Biochemist: The target is a bacterial YgjP-like metallopeptidase domain-containing protein.

Target sequence: MRKLLQNWYITHAAEKLEKKAKTYAQEIGVRPSRIKVKEFKSRWGSCSSSGEIIYNWKIIMSPNPIVDYVVVHELCHLGHQDHSKQY

Starting minibinder: MSEEDIKYAILIFPLLKAGAKEIKRKELGISREGLIEFLDRLDSIAKSKGLNKFSEVLEKLIELAKNGDFKSLIEEAEKNYEKAKRASQ

Structure prediction before any mutation:
Amino acid sequence: MRKLLQNWYITHAAEKLEKKAKTYAQEIGVRPSRIKVKEFKSRWGSCSSSGEIIYNWKIIMSPNPIVDYVVVHELCHLGHQDHSKQY
Amino acid sequence: MSEEDIKYAILIFPLLKAGAKEIKRKELGISREGLIEFLDRLDSIAKSKGLNKFSEVLEKLIELAKNGDFKSLIEEAEKNYEKAKRASQ
């Protein structure tokens, strides 16, 4: 029972985070290849070199400006990271 | 200030202000180093899009963050947000 309720909550958090990320991605002109959510112990998100962004679903419980900060911060990894990181 | 500079300022500066306020609380894992990295990435995007006025403000915010002056960073972000809001009318 508790496991089922947790999965439902994670699914709804994922839907909200994906919607925010898609809206912000359009506004700043980046294109994530995939958006996922999972649970992290020590951070709010990550971005792979292939353009996959993963958010910690628990960020949705933060004040909305902080949620938006994390969402946009991860999206900005897509801007010039792959091309401007010639190193 | 271009229309796109205004759009970015309205969209982004409230987020930077919120992040800077959270650094002192240390409750949500937002750090000075993370904010600097975020600002650097935003500045790269701004330059690639020719958002010169937005980039000028971002460069000021980067220096304030490097110096640990989050009070001034918050004030500068708020000032430029209000300026952009007025210009959008």

Structural biologist: Every structure and binding outcome here is a computational prediction, not an experimental measurement.

Biochemist: With the starting design as the reference, what does alanine in place of the binder's Glu3 do?

Structural biologist: Predicted binding is about the same, so the reference stays. Neither side chain at this helix 1 position makes steady contact with the target.

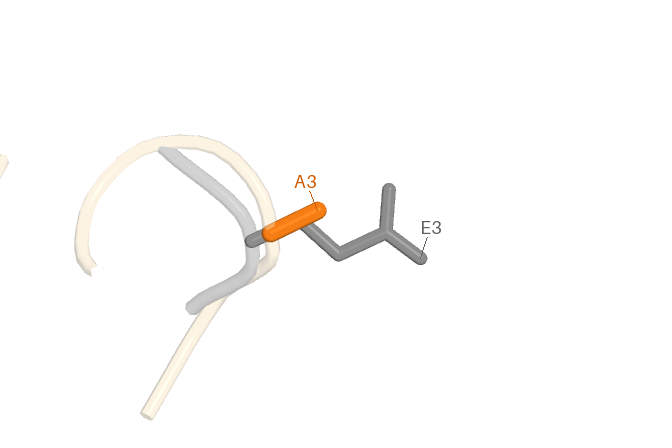
Alanine in place of Glu3, with no target residue close enough to draw; close-ups show old side chains in gray, new ones in orange and target residues in blue. These views use one predicted model apiece and draw its polar contacts as dashes; the text counts only contacts that most of the models share.

Biochemist: What about phenylalanine in place of Gly19, with tryptophan in place of Ile45?

Structural biologist: Predicted binding is much weaker, and both are dropped. In the reference, Gly19 in helix 1 grazes target Ile66 and Tyr69, while Ile45 in helix 2 rests against target Cys76 and Gly79. The mutant cannot be placed reliably on the target. Crowding is plausible, but either substitution could be responsible.

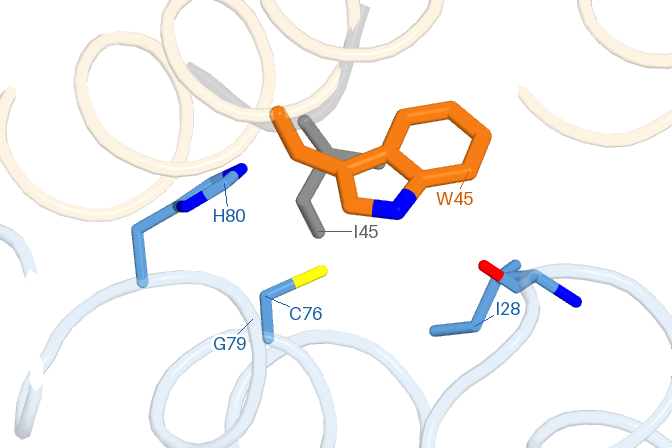
Tryptophan in place of Ile45, overlaid on the reference pose beside target Ile28, Cys76, Gly79 and His80.

Biochemist: And isoleucine in place of Leu42?

Structural biologist: Predicted binding hardly changes, and Leu42 stays. Both side chains reach from helix 2 to target Cys76, a contact that seems indifferent to where they branch.

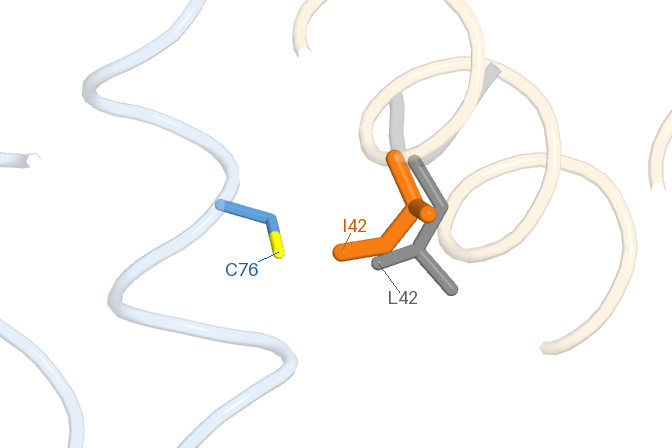
Isoleucine in place of Leu42, with target Cys76.

Biochemist: How does threonine in place of Leu28 fare, alongside tyrosine in place of Arg41?

Structural biologist: This mutant has weaker predicted binding and is set aside. The binder's loop residue Leu28 lies against target Trp44 and Ile66, with a backbone hydrogen bond to Trp44; threonine has no lasting contact. In helix 2, tyrosine keeps Arg41's packing against target Cys76 and His77 and adds His80, but loses the hydrogen bond to His77. Either site could account for the decline.

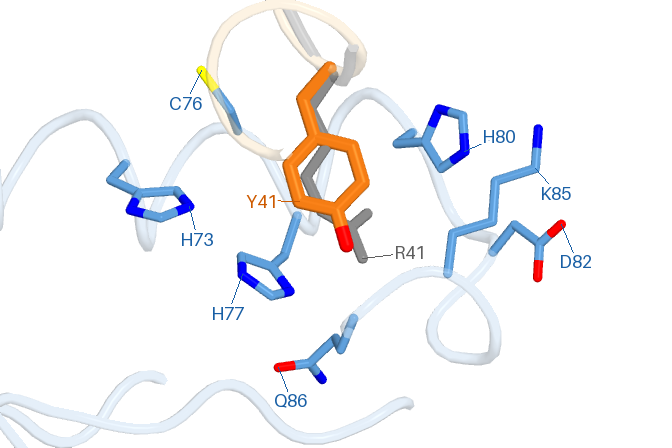
Tyrosine in place of Arg41, with target residues including His73, Cys76, His77 and His80.

Biochemist: What happens with arginine in place of Ser44?

Structural biologist: Predicted binding is essentially unchanged, so serine remains. Ser44 in helix 2 only brushes target His80, and the longer, positively charged arginine finds no steady partner.

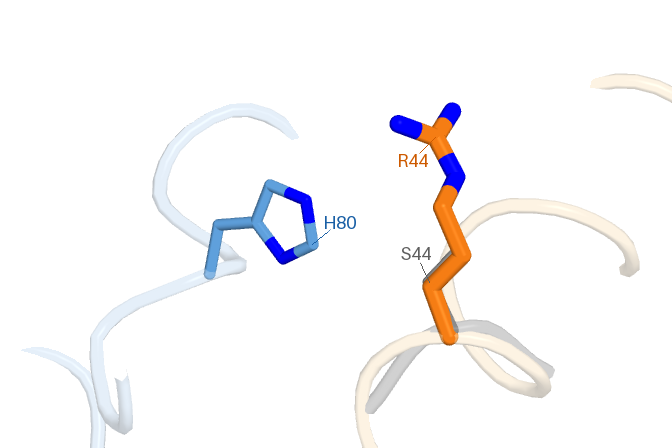
Arginine in place of Ser44, with target His80.

Biochemist: And phenylalanine in place of Ile12?

Structural biologist: Predicted binding is stronger, and this mutant becomes the reference. Ile12 in helix 1 scarcely reaches target Val72, whereas phenylalanine nestles against Tyr24, Ile28 and Val72. The ring probably fills a hydrophobic patch that isoleucine leaves uncovered. Other contacts shift too: binder Ile45 gains target Ile28, for example, while binder Leu11 loses target Tyr24.

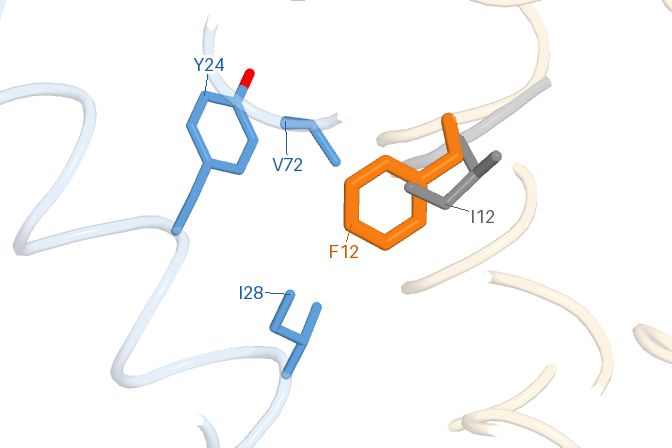
Phenylalanine in place of Ile12, with target Tyr24, Ile28 and Val72.

Biochemist: What comes of alanine in place of Pro14, plus histidine in place of Arg41?

Structural biologist: Predicted binding is far weaker, so neither is kept. Pro14 in helix 1 skims target Pro65, and alanine has no steady contact. Histidine retains arginine's packing against target Cys76, His77 and His80 and even adds hydrogen bonds to those histidines. Elsewhere, losses include the hydrogen bond from binder Glu37 to target His77, but the contacts don't readily explain so large a drop.

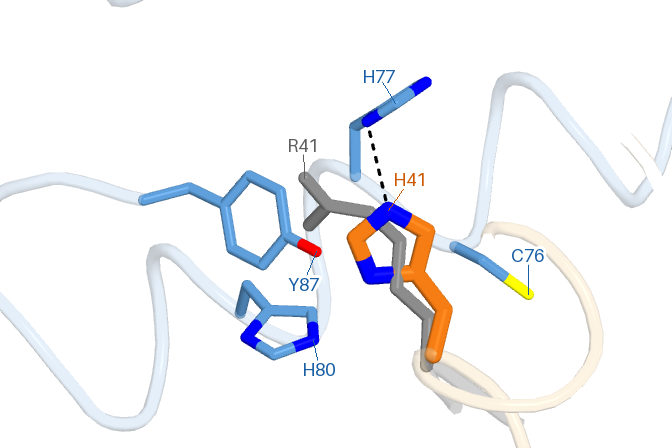
Histidine in place of Arg41, with target Cys76, His77, His80 and Tyr87.

Biochemist: How about leucine in place of Ala18?

Structural biologist: It makes predicted binding much weaker, and alanine stays. Ala18 in helix 1 sits against target Pro65. Leucine reaches Ile66 as well, but the surrounding packing rearranges, with binder Phe12 losing target Tyr24 and binder Ile30 losing target Ile66. My inference is that a larger side chain here disturbs how the binder settles.

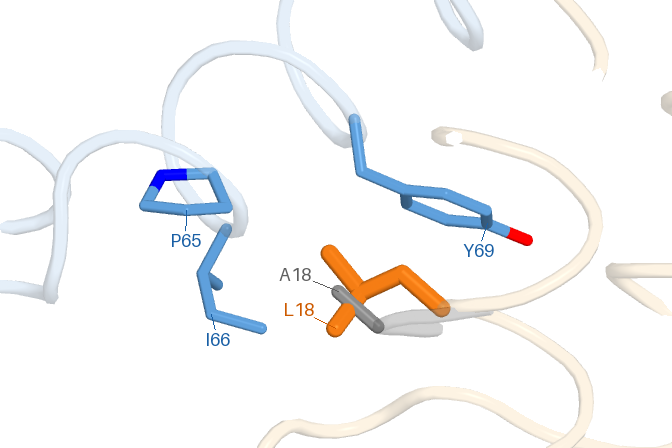
Leucine in place of Ala18, with target Pro65, Ile66 and Tyr69.

Biochemist: What of glutamine in place of Glu4, together with alanine in place of Phe38?

Structural biologist: Predicted binding is about level, leaving the reference as it is. Glutamine removes a negative charge in helix 1 near target Glu27. In helix 2, alanine gives up nearly all of Phe38's packing against target Tyr69, Val72, His73 and Cys76. Reduced repulsion may offset lost packing, or both may matter little; the pair cannot tell us which.

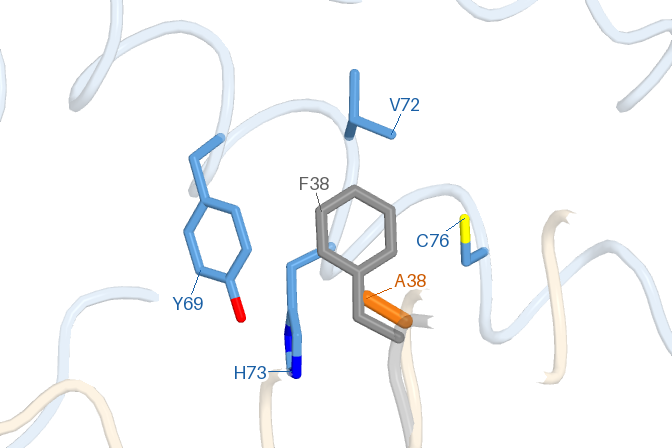
Alanine in place of Phe38, with target Tyr69, Val72, His73 and Cys76.

Biochemist: And tryptophan in place of Tyr8, with aspartate in place of Glu37?

Structural biologist: Together they give stronger predicted binding, and both join Phe12 in the reference. Tyr8 in helix 1 contacts target Glu27 and Ile28 and hydrogen-bonds to the Glu27 backbone; tryptophan keeps only the Ile28 packing. In helix 2, the shorter aspartate switches the hydrogen bond from target His77 to His73, and binder Leu35 gains a backbone hydrogen bond to target Tyr69. That helix may sit more favorably, though neither substitution can be credited alone.

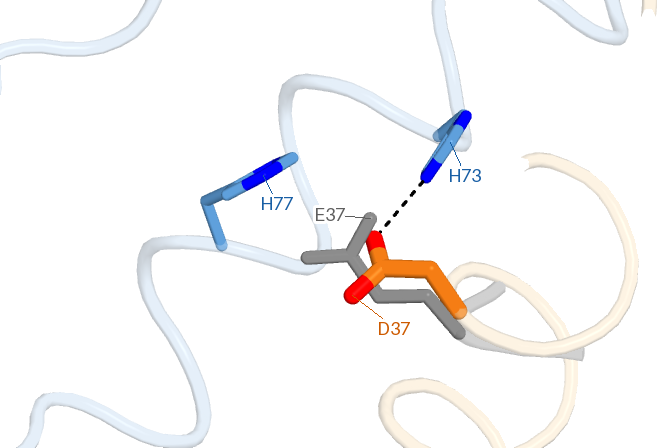
Aspartate in place of Glu37, with target His73 and His77.

Biochemist: What follows from asparagine in place of Trp8 and glutamine in place of Gly34?

Structural biologist: Much weaker predicted binding, so the reference holds. The small, polar asparagine loses tryptophan's contact with target Ile28. Glutamine in helix 2, like glycine, only grazes target Tyr69 and His73, and binder Leu35 loses its backbone hydrogen bond to that tyrosine. Lost hydrophobic cover, added bulk or both could be the cause.

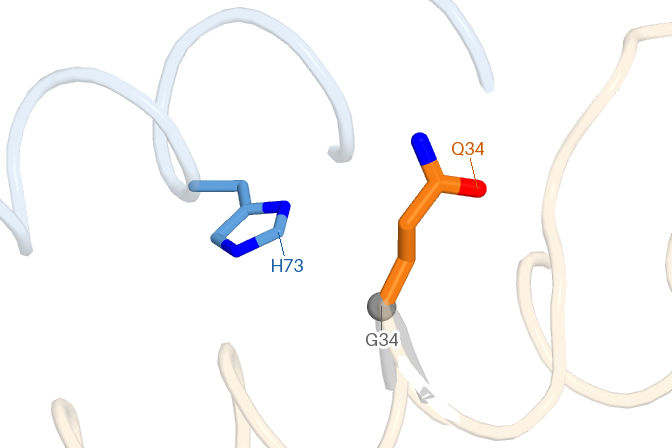
Glutamine in place of Gly34, with target His73.

Biochemist: How does the binder respond to tyrosine in place of Ser44 and tryptophan in place of Ile45?

Structural biologist: Its predicted binding is far weaker, and the pair is discarded. Tyrosine leans on target His80, which serine hardly reaches. Tryptophan leaves isoleucine's site on target Cys76 and Gly79 for Ile28, packing there and hydrogen-bonding to its backbone. Meanwhile binder Phe12 loses target Tyr24, and binder Leu15 loses target Tyr69. The added bulk on helix 2 may unsettle helix 1.

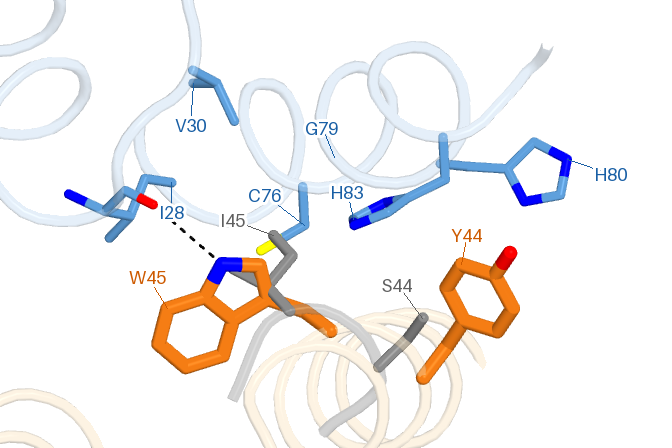
Tyrosine in place of Ser44 and tryptophan in place of Ile45, with target residues including Ile28, Cys76, Gly79 and His80.

Biochemist: And leucine in place of Ile45?

Structural biologist: Predicted binding stays much the same, and isoleucine is retained. Leucine preserves the contacts with target Cys76 and Gly79 and adds Ile28. An aliphatic side chain of the same size apparently serves equally well.

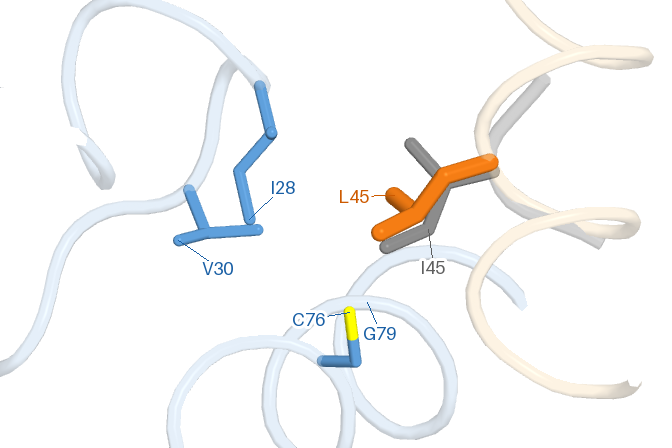
Leucine in place of Ile45, with target Ile28, Val30, Cys76 and Gly79.

Biochemist: What about alanine in place of Leu11, combined with leucine in place of Ala18?

Structural biologist: Predicted binding is weaker, so neither carries forward. Alanine in helix 1 gives up most of Leu11's contact with target Glu27, and binder Lys7 loses its salt bridge to that residue. Leu18 again adds target Ile66 to Pro65, while binder Leu15 loses target Pro65 and Tyr69. This fits crowding at position 18, but the reference has changed since leucine appeared alone, so the milder drop doesn't show that Ala11 helps.

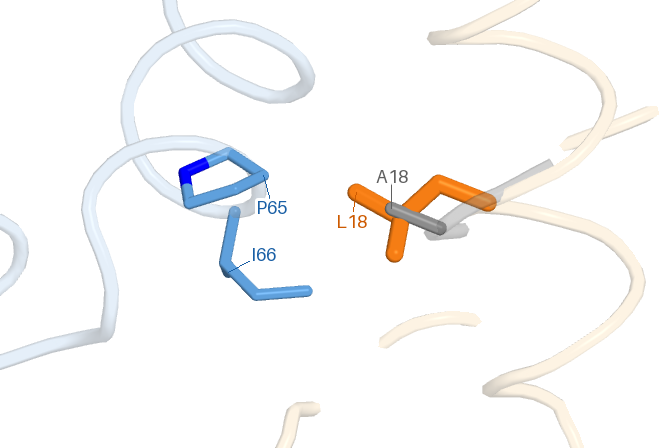
Leucine in place of Ala18, with target Pro65 and Ile66.

Biochemist: What does phenylalanine in place of Gly19 do by itself?

Structural biologist: Predicted binding becomes much weaker, and glycine stays. The ring presses against target Tyr69, which glycine only skims. Despite some gains elsewhere, binder Leu35 loses its backbone hydrogen bond to that tyrosine, binder Phe12 loses target Tyr24, and binder Leu42 loses target Cys76. The ring probably needs more room than this site offers.

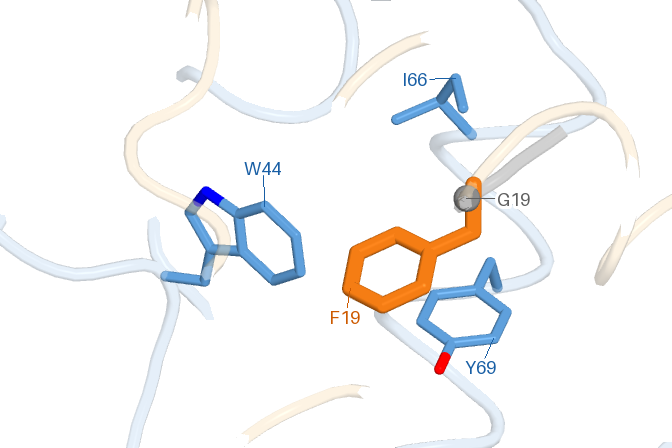
Phenylalanine in place of Gly19, with target Trp44, Ile66 and Tyr69.

Biochemist: And alanine in place of Gly19?

Structural biologist: There is little change in predicted binding, so the reference stands. Alanine also meets target Tyr69, but the hydrogen bond from binder Leu35 survives. There seems to be space for a methyl group, though no clear benefit from one.

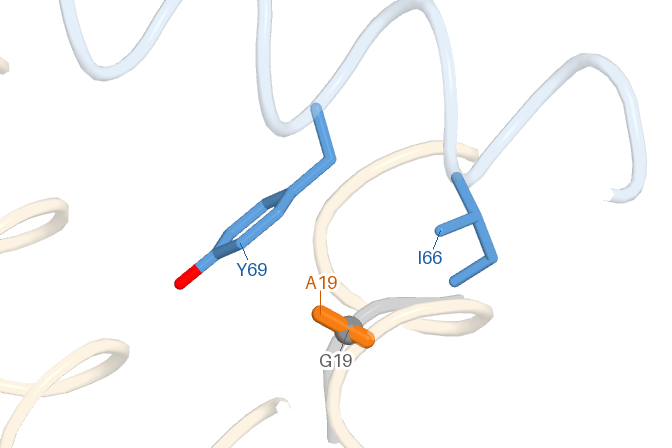
Alanine in place of Gly19, with target Ile66 and Tyr69.

Biochemist: How does tyrosine in place of Phe12 compare?

Structural biologist: Predicted binding is comparable, and phenylalanine remains. Tyrosine keeps target Tyr24 and Val72 but loses Ile28, which binder Ile45 and Lys49 now contact. The shared aromatic ring appears to be what counts, with the hydroxyl tolerated.

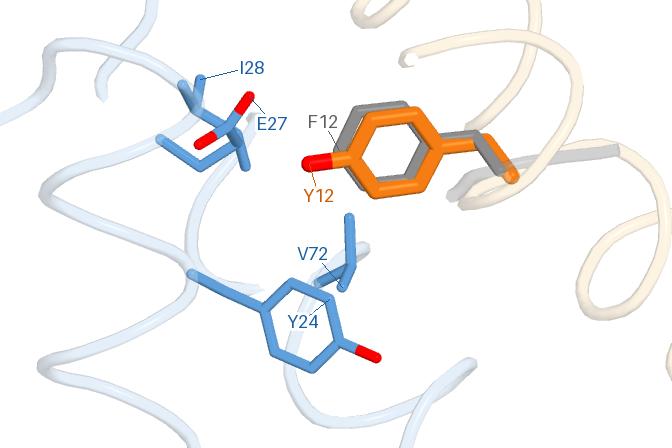
Tyrosine in place of Phe12, with target Tyr24, Glu27, Ile28 and Val72.

Biochemist: Which design is best overall?

Structural biologist: The one with tryptophan in place of Tyr8, phenylalanine in place of Ile12 and aspartate in place of Glu37. Its predicted binding is stronger than the starting design's, and its interface is modelled with confidence.

Final sequence: MSEEDIKWAILFFPLLKAGAKEIKRKELGISREGLIDFLDRLDSIAKSKGLNKFSEVLEKLIELAKNGDFKSLIEEAEKNYEKAKRASQ

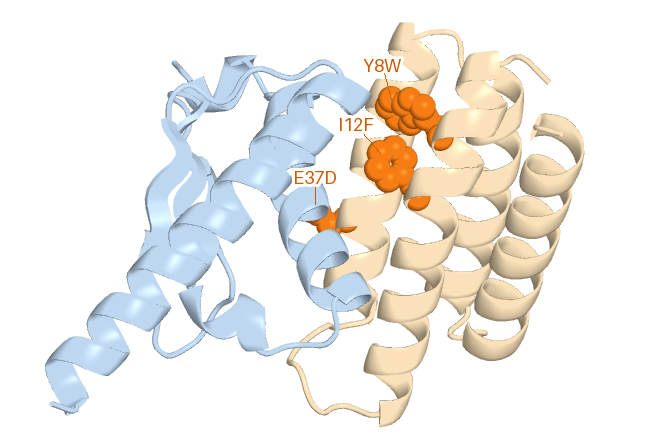
The final complex, with the target pale blue, the binder pale orange and side chains that differ from the start as orange spheres.

Biochemist: So what does this target want from a binder?

Structural biologist: Most clearly, the predictions favor an aromatic ring at binder position 12, facing target Tyr24, Ile28 and Val72. They also favor, as a pair, Trp8 against target Ile28 and Asp37 hydrogen-bonded to target His73.

Hydrophobic binder residues Leu15, Leu28, Ile30, Leu35, Phe38, Leu42 and Ile45 cover the target helix from Pro65 to Gly79. Leucine or isoleucine suits positions 42 and 45, and Phe38 can give way to alanine, at least alongside Gln4. Binder Lys7 pairs with target Glu27. Leu28 and Arg41 look worth keeping in the binder, though the evidence comes only from double mutants.

The predictions favor small side chains where helix 1 approaches target Pro65, Ile66 and Tyr69: alanine at 18, and glycine or alanine at 19. They disfavor leucine at 18, phenylalanine at 19 and, less certainly, tryptophan at 45, which never appears alone. Avoid bulk that gains a local contact at the expense of the surrounding fit.